# Reading an antibody interface on a RelE/ParE family toxin

The target is a RelE/ParE family toxin from a type II toxin-antitoxin system of Cytophagales. The binder is an antibody Fv, numbered sequentially along each chain.

Target: MIVARVIWTEEAFVDLECIHEFIAQHSPKNAHQIIQNILSRTHQLEEFPQSGAIEQTLVKRNQEYRYLVEGNYKIIYSYHAQIQTVYIKVIFDTRSDPEELLKVT

Starting binder: VH: QVQLQQPGAELVKPGASVKLSCKASGYYFLWYYIHWVKQRPGRGLEWIGRINTELGNAAYNEKFKSKATLQVDKPSSTAYMQLSSLTSEDSAVYYCARDRTMMAIYFDYWGQGTTLTVSS VL: QAVVTQESALTTSPGETVTLTCRSSTGAVTDDDDANWVQEKPDHLFTGLIGGKSRRYPGVPARFSGSLIGDKAALTITGGQTEDEAIYFCALPIGPLDVFGGGTKLTVL

Predicted structure:
Amino acid sequence: MIVARVIWTEEAFVDLECIHEFIAQHSPKNAHQIIQNILSRTHQLEEFPQSGAIEQTLVKRNQEYRYLVEGNYKIIYSYHAQIQTVYIKVIFDTRSDPEELLKVT
Amino acid sequence: QVQLQQPGAELVKPGASVKLSCKASGYYFLWYYIHWVKQRPGRGLEWIGRINTELGNAAYNEKFKSKATLQVDKPSSTAYMQLSSLTSEDSAVYYCARDRTMMAIYFDYWGQGTTLTVSS
Amino acid sequence: QAVVTQESALTTSPGETVTLTCRSSTGAVTDDDDANWVQEKPDHLFTGLIGGKSRRYPGVPARFSGSLIGDKAALTITGGQTEDEAIYFCALPIGPLDVFGGGTKLTVL
């Protein structure tokens, strides 16, 4: 049933904290709920690590990147089958400049 | 201050079940997984499993799949492990430990442990 | 199935550098593995030291460092102190699951 572990990079976790802090300025309850929704959305990757769509802006990289969508956010990840591990790389606000995504390493 | 609070001891009879608790405080409980670990004297540590506190699904060491059931109660920020069909082999200290999702940092904070004694 | 192996005991002296190792039966520990190190002091006092192979947890003294040495994960204590006398466990990921080593008893004389 569990096929992979899901690990957040330091950058992705900072993204999550920034999202929480930004929204909490107006609504701590909404901030908490959005974080829970993002975390819940990444849960499917433990069983279905290749279920996200391929991130087309990154297809020329050596590593295949995929994404999930939750609300206004793209959750960019990579799956490393040899070690059965998903890395959550960034959480990208879909209202931001899409070229900022090219900075994913 | 991050704390994982466990009862100090439980005394139960063979064949019974027990539900061990781990009450979390000082952090956002649903952002982190909880691990459960068994320690017997001279046997080191055995990883039992982890639970996703947000969704309530768990991953188990195969050895413990028929023995342990992991659960959470979100409103009270409490994780539970139920152990069934108890035998003397289940007498041990059981710990809960927090899993940070960032950078695979597992086991950063530990409970004090619950000493389970299975005796007739 | 997988076994994680550590030295059963090591002795050091205050001010000395000591290195503990952690080996997997399933293969070499590589940069892709995320070894975690935990300290047990008397009366079952467990604290995390290192995660993600080399990241110190907040409040952990800088004398503790994690690394790879050959095909093993390593915990190095540079300039060890008497309070470092403890049992040290490593945990290694084996697929989506975790496995603990048997622990290393470090004595500081």
């Amino acid at each position: 049933m569990i096929v992979a572990r899901v690990i957040w990079t330091e950058e992705a976790f900072v993204d999550l904290e920034c999202i929480h802090e930004f929204i909490a300025q107006h609504s701590p309850k909404n901030a908490h709920q959005i974080i829970q929704n993002i975390l819940s959305r990444t849960h499917q990757l433990e069983e279905f690590p290749q279920s996200g769509a391929i991130e087309q802006t990154l297809v020329k990289r050596n590593q295949e990147y995929r994404y999930l969508v939750e609300g206004n956010y793209k959750i960019i990840y990579s799956y490393h089958a040899q070690i059965q591990t998903v890395y959550i790389k960034v959480i990208f606000d879909t209202r931001s400049d899409p070229e900022e995504l090219l900075k994913v390493t | 201050q991050v704390q994982l609070q466990q009862p100090g001891a439980e005394l139960v009879k063979p064949g019974a079940s027990v539900k061990l608790s781990c009450k979390a405080s000082g952090y956002y409980f649903l952002w982190y997984y909880i691990h459960w670990v068994k320690q017997r004297p001279g046997r080191g540590l055995e990883w039992i499993g982890r639970i996703n506190t947000e969704l309530g699904n768990a991953a188990y060491n195969e050895k413990f799949k028929s023995k342990a059931t992991l659960q959470v109660d979100k409103p009270s920020s409490t994780a539970y492990m139920q152990l069934s069909s108890l035998t003397s082999e289940d007498s041990a200290v059981y710990y809960c430990a927090r899993d940070r999702t960032m950078m695979a940092i597992y086991f950063d904070y530990w409970g004090q442990g619950t000493t389970l004694t299975v005796s007739s | 199935q997988a076994v994680v192996t550590q030295e059963s005991a090591l002795t050091t002296s205050p001010g000395e550098t000591v290195t503990l190792t952690c080996r997997s039966s399933t293969g070499a520990v590589t940069d892709d593995d995320d070894a975690n190190w935990v300290q047990e002091k008397p009366d079952h006092l467990f604290t995390g030291l290192i995660g993600g192979k080399s990241r110190r947890y907040p409040g952990v003294p800088a004398r503790f460092s994690g690394s790879l040495i050959g095909d093993k994960a390593a915990l190095t204590i540079t300039g060890g102190q008497t309070e470092d006398e403890a049992i040290y466990f490593c945990a290694l990921p084996i697929g989506p699951l975790d496995v603990f080593g048997g622990g290393t008893k470090l004595t500081v004389l």

The site joins the toxin's N-terminal segment, including strand residues R5 to W8, to a helical surface bearing F13, H20, Q36, L39 and H43. All structures and binding outcomes here are computed, not measured. Each candidate is built from and compared with the incumbent, the best design so far.

## 1. Heavy-chain E54V/A104E and light-chain P96V

If these mutations are engineered into the binder, the target is predicted to find it a tighter partner. Heavy-chain E54 lies against target Q36 and S40; valine settles against L39, S40 and H43, plausibly suiting the nonpolar leucine. Heavy-chain 104 still meets target I7, and light-chain 96 still covers I2, V3 and A4. Heavy-chain W31 loses target L39, and Y106 its hydrogen bond to R5. No mutation can be credited alone, and all three carry forward.

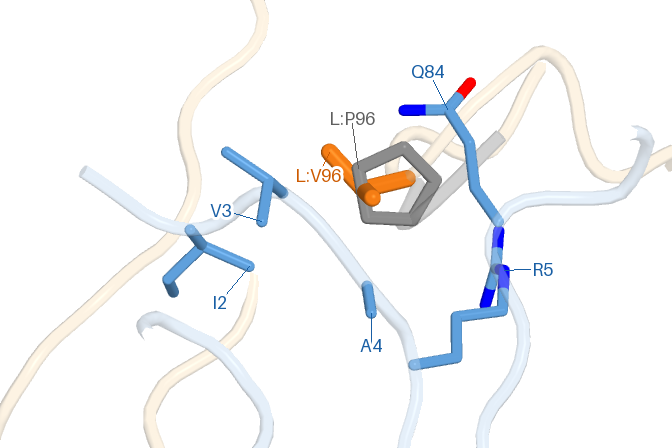
Light-chain P96V beside target I2, V3, A4, R5 and Q84, with the old side chain gray, the new orange and the target blue. These views use one predicted model apiece and draw its polar contacts as dashes; the discussion ignores those that don't recur across predictions.

## 2. Heavy-chain A58G

Against the incumbent, A58G is predicted to leave binding about the same. Alanine and glycine both only graze target I2, so this CDR-H2 methyl group seems dispensable. The incumbent stays.

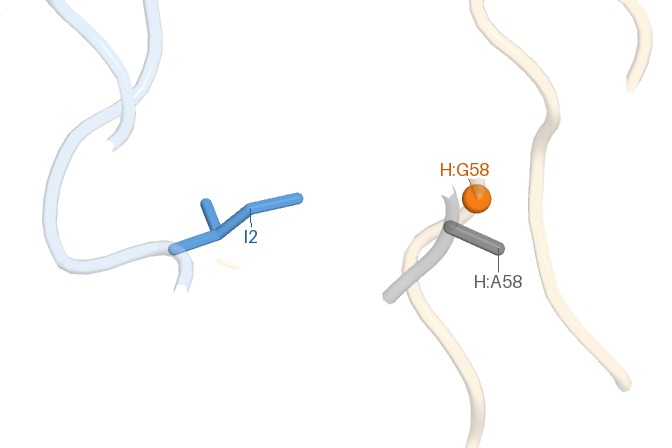
Heavy-chain A58G near target I2.

## 3. Light-chain P93L

With P93L, the binder may well bind far less avidly, the prediction suggests. Proline makes only glancing contact with target R5, yet the variant cannot be placed reliably. Proline restricts the backbone and may hold CDR-L3 in shape for its neighbors to engage R5.

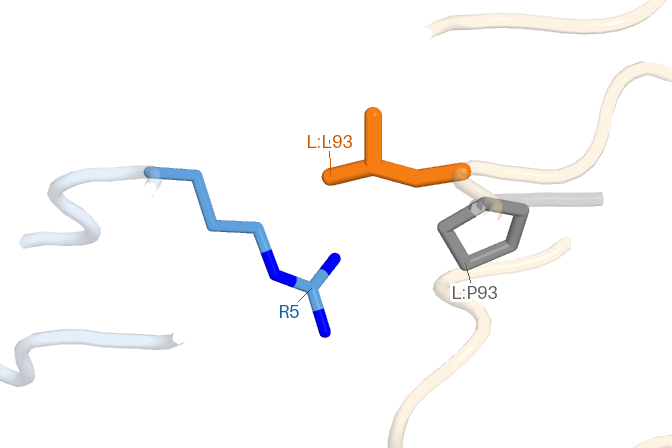
Light-chain P93L near target R5.

## 4. Heavy-chain M103E

The predicted outcome for M103E is a large loss. Methionine, in CDR-H3, rests against target E10 and F13; with glutamate, no dependable complex emerges. A carboxylate beside an acid and an aromatic ring probably suffers repulsion and poor solvation.

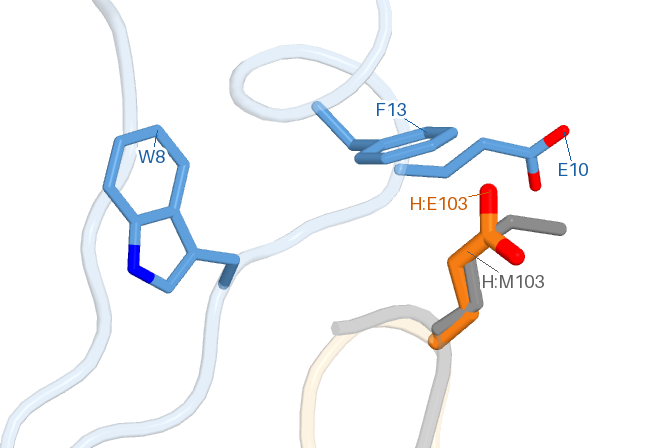
Heavy-chain M103E with target W8, E10 and F13.

## 5. Heavy-chain E104D

For the E104D variant, predicted affinity rises. Glutamate leans on target I7, whereas the shorter aspartate has no persistent target contact. Withdrawing a charge from a nonpolar surface may help, but the contacts alone do not explain the gain. This candidate becomes the incumbent.

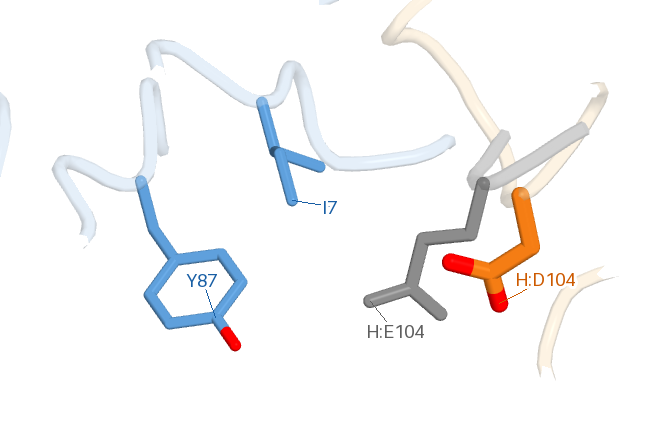
Heavy-chain E104D with target I7 and Y87.

## 6. Heavy-chain R100W and light-chain P93Y

If this pair is introduced, the target is expected to find the binder a far looser partner. Heavy-chain R100 lies against target F13 and light-chain P93 skirts R5; with both aromatic, the binding mode becomes uncertain. Losing the proline was already costly in candidate 3, so tryptophan need not be responsible.

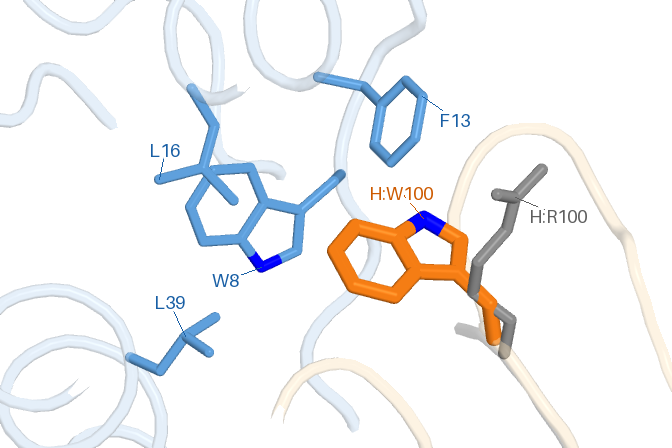
Heavy-chain R100W with target W8, F13, L16 and L39.

## 7. Heavy-chain L30F/R100Y and light-chain V96R

Against the incumbent, this set is predicted to make a much poorer binder. Heavy-chain L30 and R100 contact target Q36 and F13 respectively, while light-chain V96 meets I2, V3, A4 and Q84. The variant has no trustworthy placement. Arginine seems ill suited to a largely nonpolar patch beside target R5, though either new ring could also contribute.

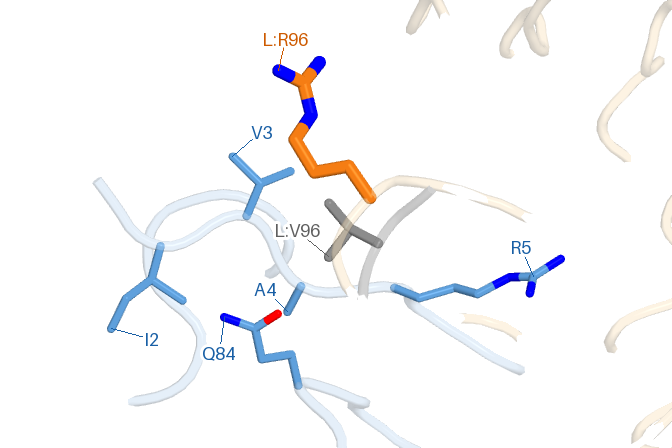
Light-chain V96R with target I2, V3, A4, R5 and Q84.

## 8. Heavy-chain L30R and light-chain G95D/D98E

With these mutations, the binder is modelled to bind far less avidly. Heavy-chain L30 touches target Q36, and the light chain holds target R5 through the G95 backbone and a D98 salt bridge. No convincing complex remains. Extra negative charge might seem to suit R5, but loop geometry may matter more; the individual effects are unresolved.

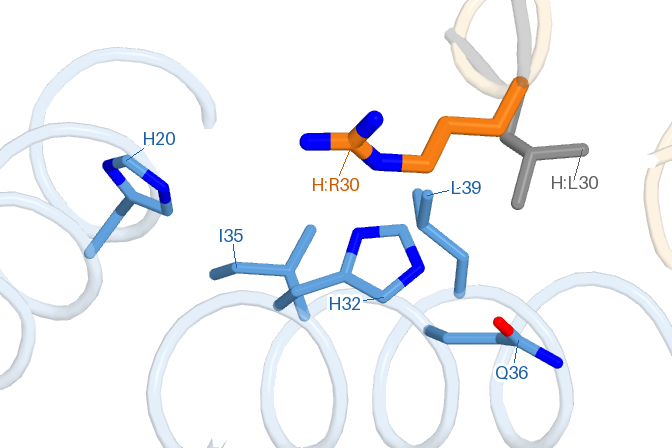
Heavy-chain L30R, laid onto the earlier design's pose, with target H20, H32, I35, Q36 and L39.

## 9. Light-chain V96W

The computed outcome for V96W is a large loss. Valine fits against target I2, V3, A4 and Q84, while tryptophan leaves the binder without a settled position. Since proline and valine are both accommodated, the patch appears to want compactness as well as hydrophobicity.

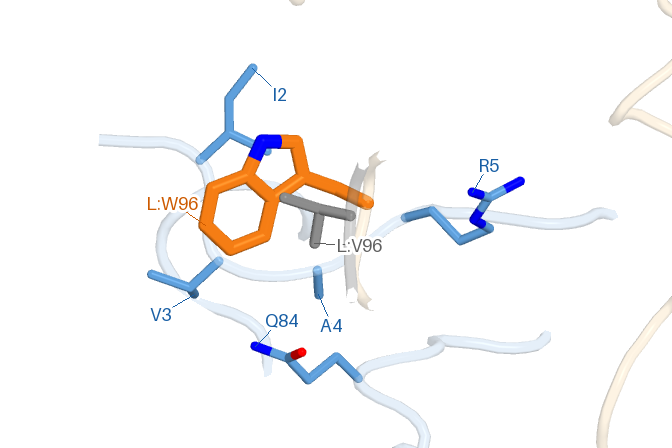
Light-chain V96W with target I2, V3, A4, R5 and Q84.

## 10. Heavy-chain L55A/T101L and light-chain I94Y

For this variant, predicted affinity stays roughly level. Heavy-chain 55 keeps target H43 but gives up S40 and Q44. Heavy-chain 101 trades hydrogen bonds with the backbone of target V6 and W8 for packing against W8, and light-chain 94 loses its faint touch on R5. Heavy-chain W31 gains target H20, and N57 replaces N52 in packing against H43. Gains may offset losses, and the incumbent stays.

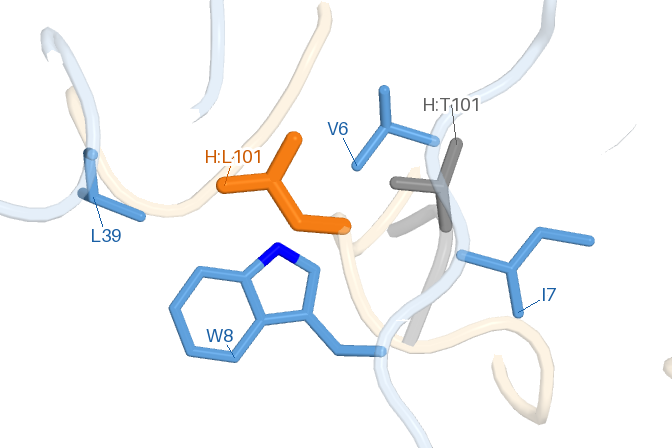
Heavy-chain T101L with target V6, I7, W8 and L39.

## 11. Heavy-chain N52H

If N52H is engineered in, the target is predicted to find a much looser partner. Asparagine both hydrogen-bonds to and nestles against target H43; the histidine variant yields no reliable arrangement. The small amide probably offers a fit that a larger polar group cannot copy.

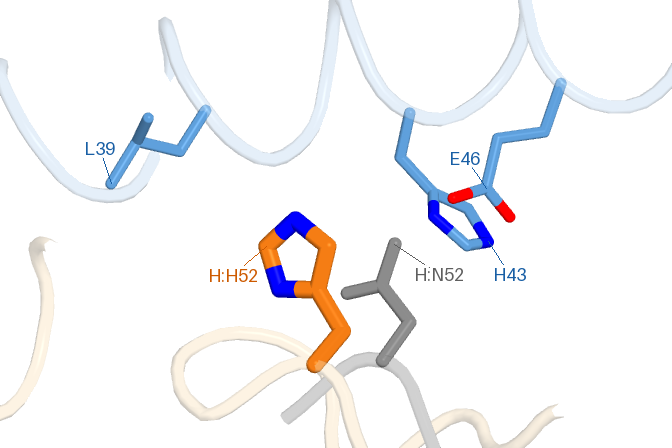
Heavy-chain N52H with target L39, H43 and E46.

## 12. Heavy-chain R100L/Y106W

Against the incumbent, R100L/Y106W is predicted to leave binding essentially unchanged. Leucine meets target F13 as arginine does, suggesting that an aliphatic chain suffices there. Position 106 goes from brushing target I7 to no lasting contact. Neither mutation is kept.

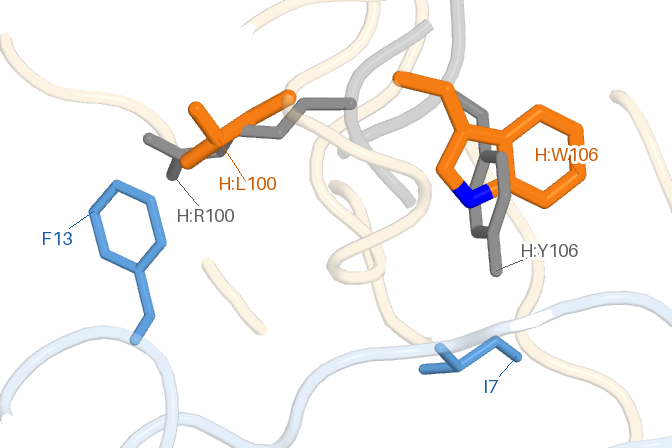
Heavy-chain R100L/Y106W with target I7 and F13.

## 13. Light-chain G95R

With G95R, the binder may well bind far less avidly, according to the prediction. Glycine's backbone hydrogen bond to target R5 gives way to arginine packing against Q84, and heavy-chain T101 loses its backbone bond with target W8. As candidate 8 also suggests, this loop may need glycine's small size or backbone freedom.

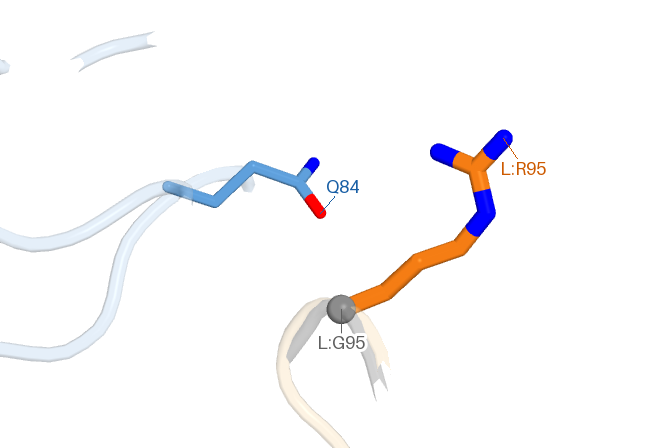
Light-chain G95R with target Q84.

## 14. Heavy-chain L30T/M103G

The predicted outcome for L30T/M103G is a gain. Threonine preserves leucine's packing against target Q36 and adds a hydrogen bond, a natural match for an amide. Position 103 loses its backbone bond with target W8 and only skims I7, while heavy-chain W31 gains target H20. Methionine thus looks dispensable, implicating glutamate itself in candidate 4. The mutations cannot be credited separately, and both carry forward.

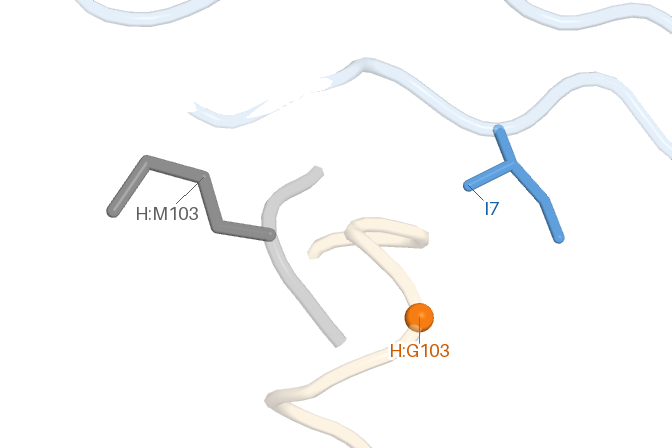
Heavy-chain M103G near target I7, with the old binder laid onto the new pose.

## 15. Heavy-chain W31Y/N52R and light-chain L97Y

For this variant, computed affinity falls sharply. Heavy-chain W31 spans target F13, L16, E17, H20, I35 and L39; tyrosine retains only I35 and L39. Heavy-chain 52 stays against target H43 but swaps that hydrogen bond for a salt bridge to E46. Light-chain 97 keeps its backbone bond to target R5. Heavy-chain V54 gains target Q36, and L55 loses Q44. The smaller ring and the lost asparagine are both plausible causes.

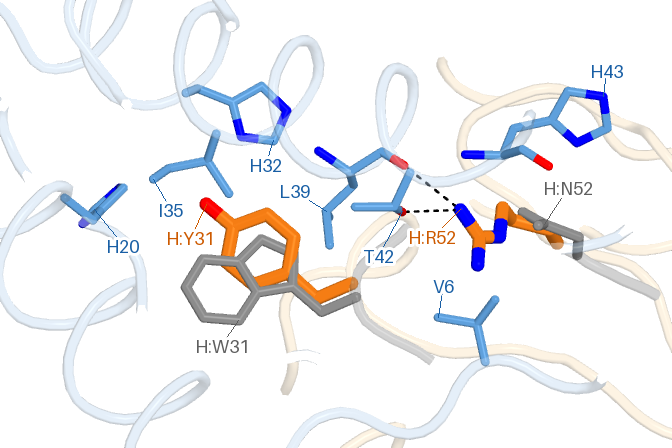
Heavy-chain W31Y/N52R with target V6, H20, H32, I35, L39, T42 and H43.

## What the target wants

The best design is candidate 14, carrying heavy-chain L30T/E54V/M103G/A104D and light-chain P96V. It is predicted to bind far better than the start, with a confidently modelled interface.

Final binder: VH: QVQLQQPGAELVKPGASVKLSCKASGYYFTWYYIHWVKQRPGRGLEWIGRINTVLGNAAYNEKFKSKATLQVDKPSSTAYMQLSSLTSEDSAVYYCARDRTMGDIYFDYWGQGTTLTVSS VL: QAVVTQESALTTSPGETVTLTCRSSTGAVTDDDDANWVQEKPDHLFTGLIGGKSRRYPGVPARFSGSLIGDKAALTITGGQTEDEAIYFCALPIGVLDVFGGGTKLTVL

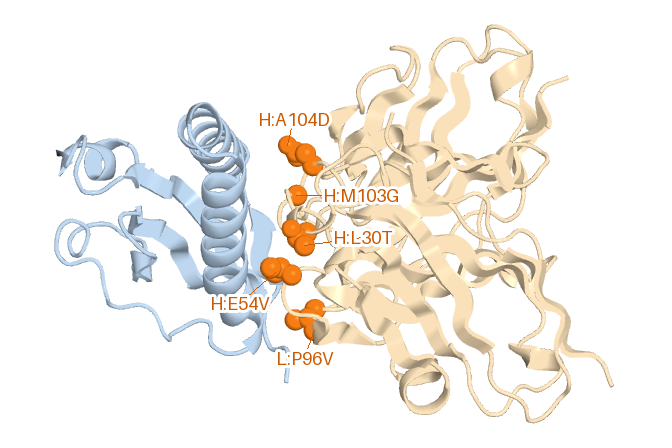
The final complex, with the target pale blue, the binder pale orange and side chains that differ from the start as orange spheres.

On the helices, the predictions favor a broad aromatic at heavy-chain W31, across target F13, H20, I35 and L39. Heavy-chain T30, N52 and Y33 supply hydrogen bonds to target Q36, H43 and E46, with nonpolar V54 alongside. Heavy-chain R100 covers target F13 and pairs with E10, although leucine appears tolerable. Short residues are favored at heavy-chain 103 and 104.

Along the strand, the heavy-chain T101 backbone pairs with target W8, while the light-chain G95 and L97 backbones and acidic D98 hold R5. The predictions favor keeping light-chain P93 and G95, with compact, nonpolar V96 over the target's N-terminal segment. They disfavor bulk at light-chain 95 and 96, larger replacements for heavy-chain N52, and glutamate at heavy-chain 103, beside target E10.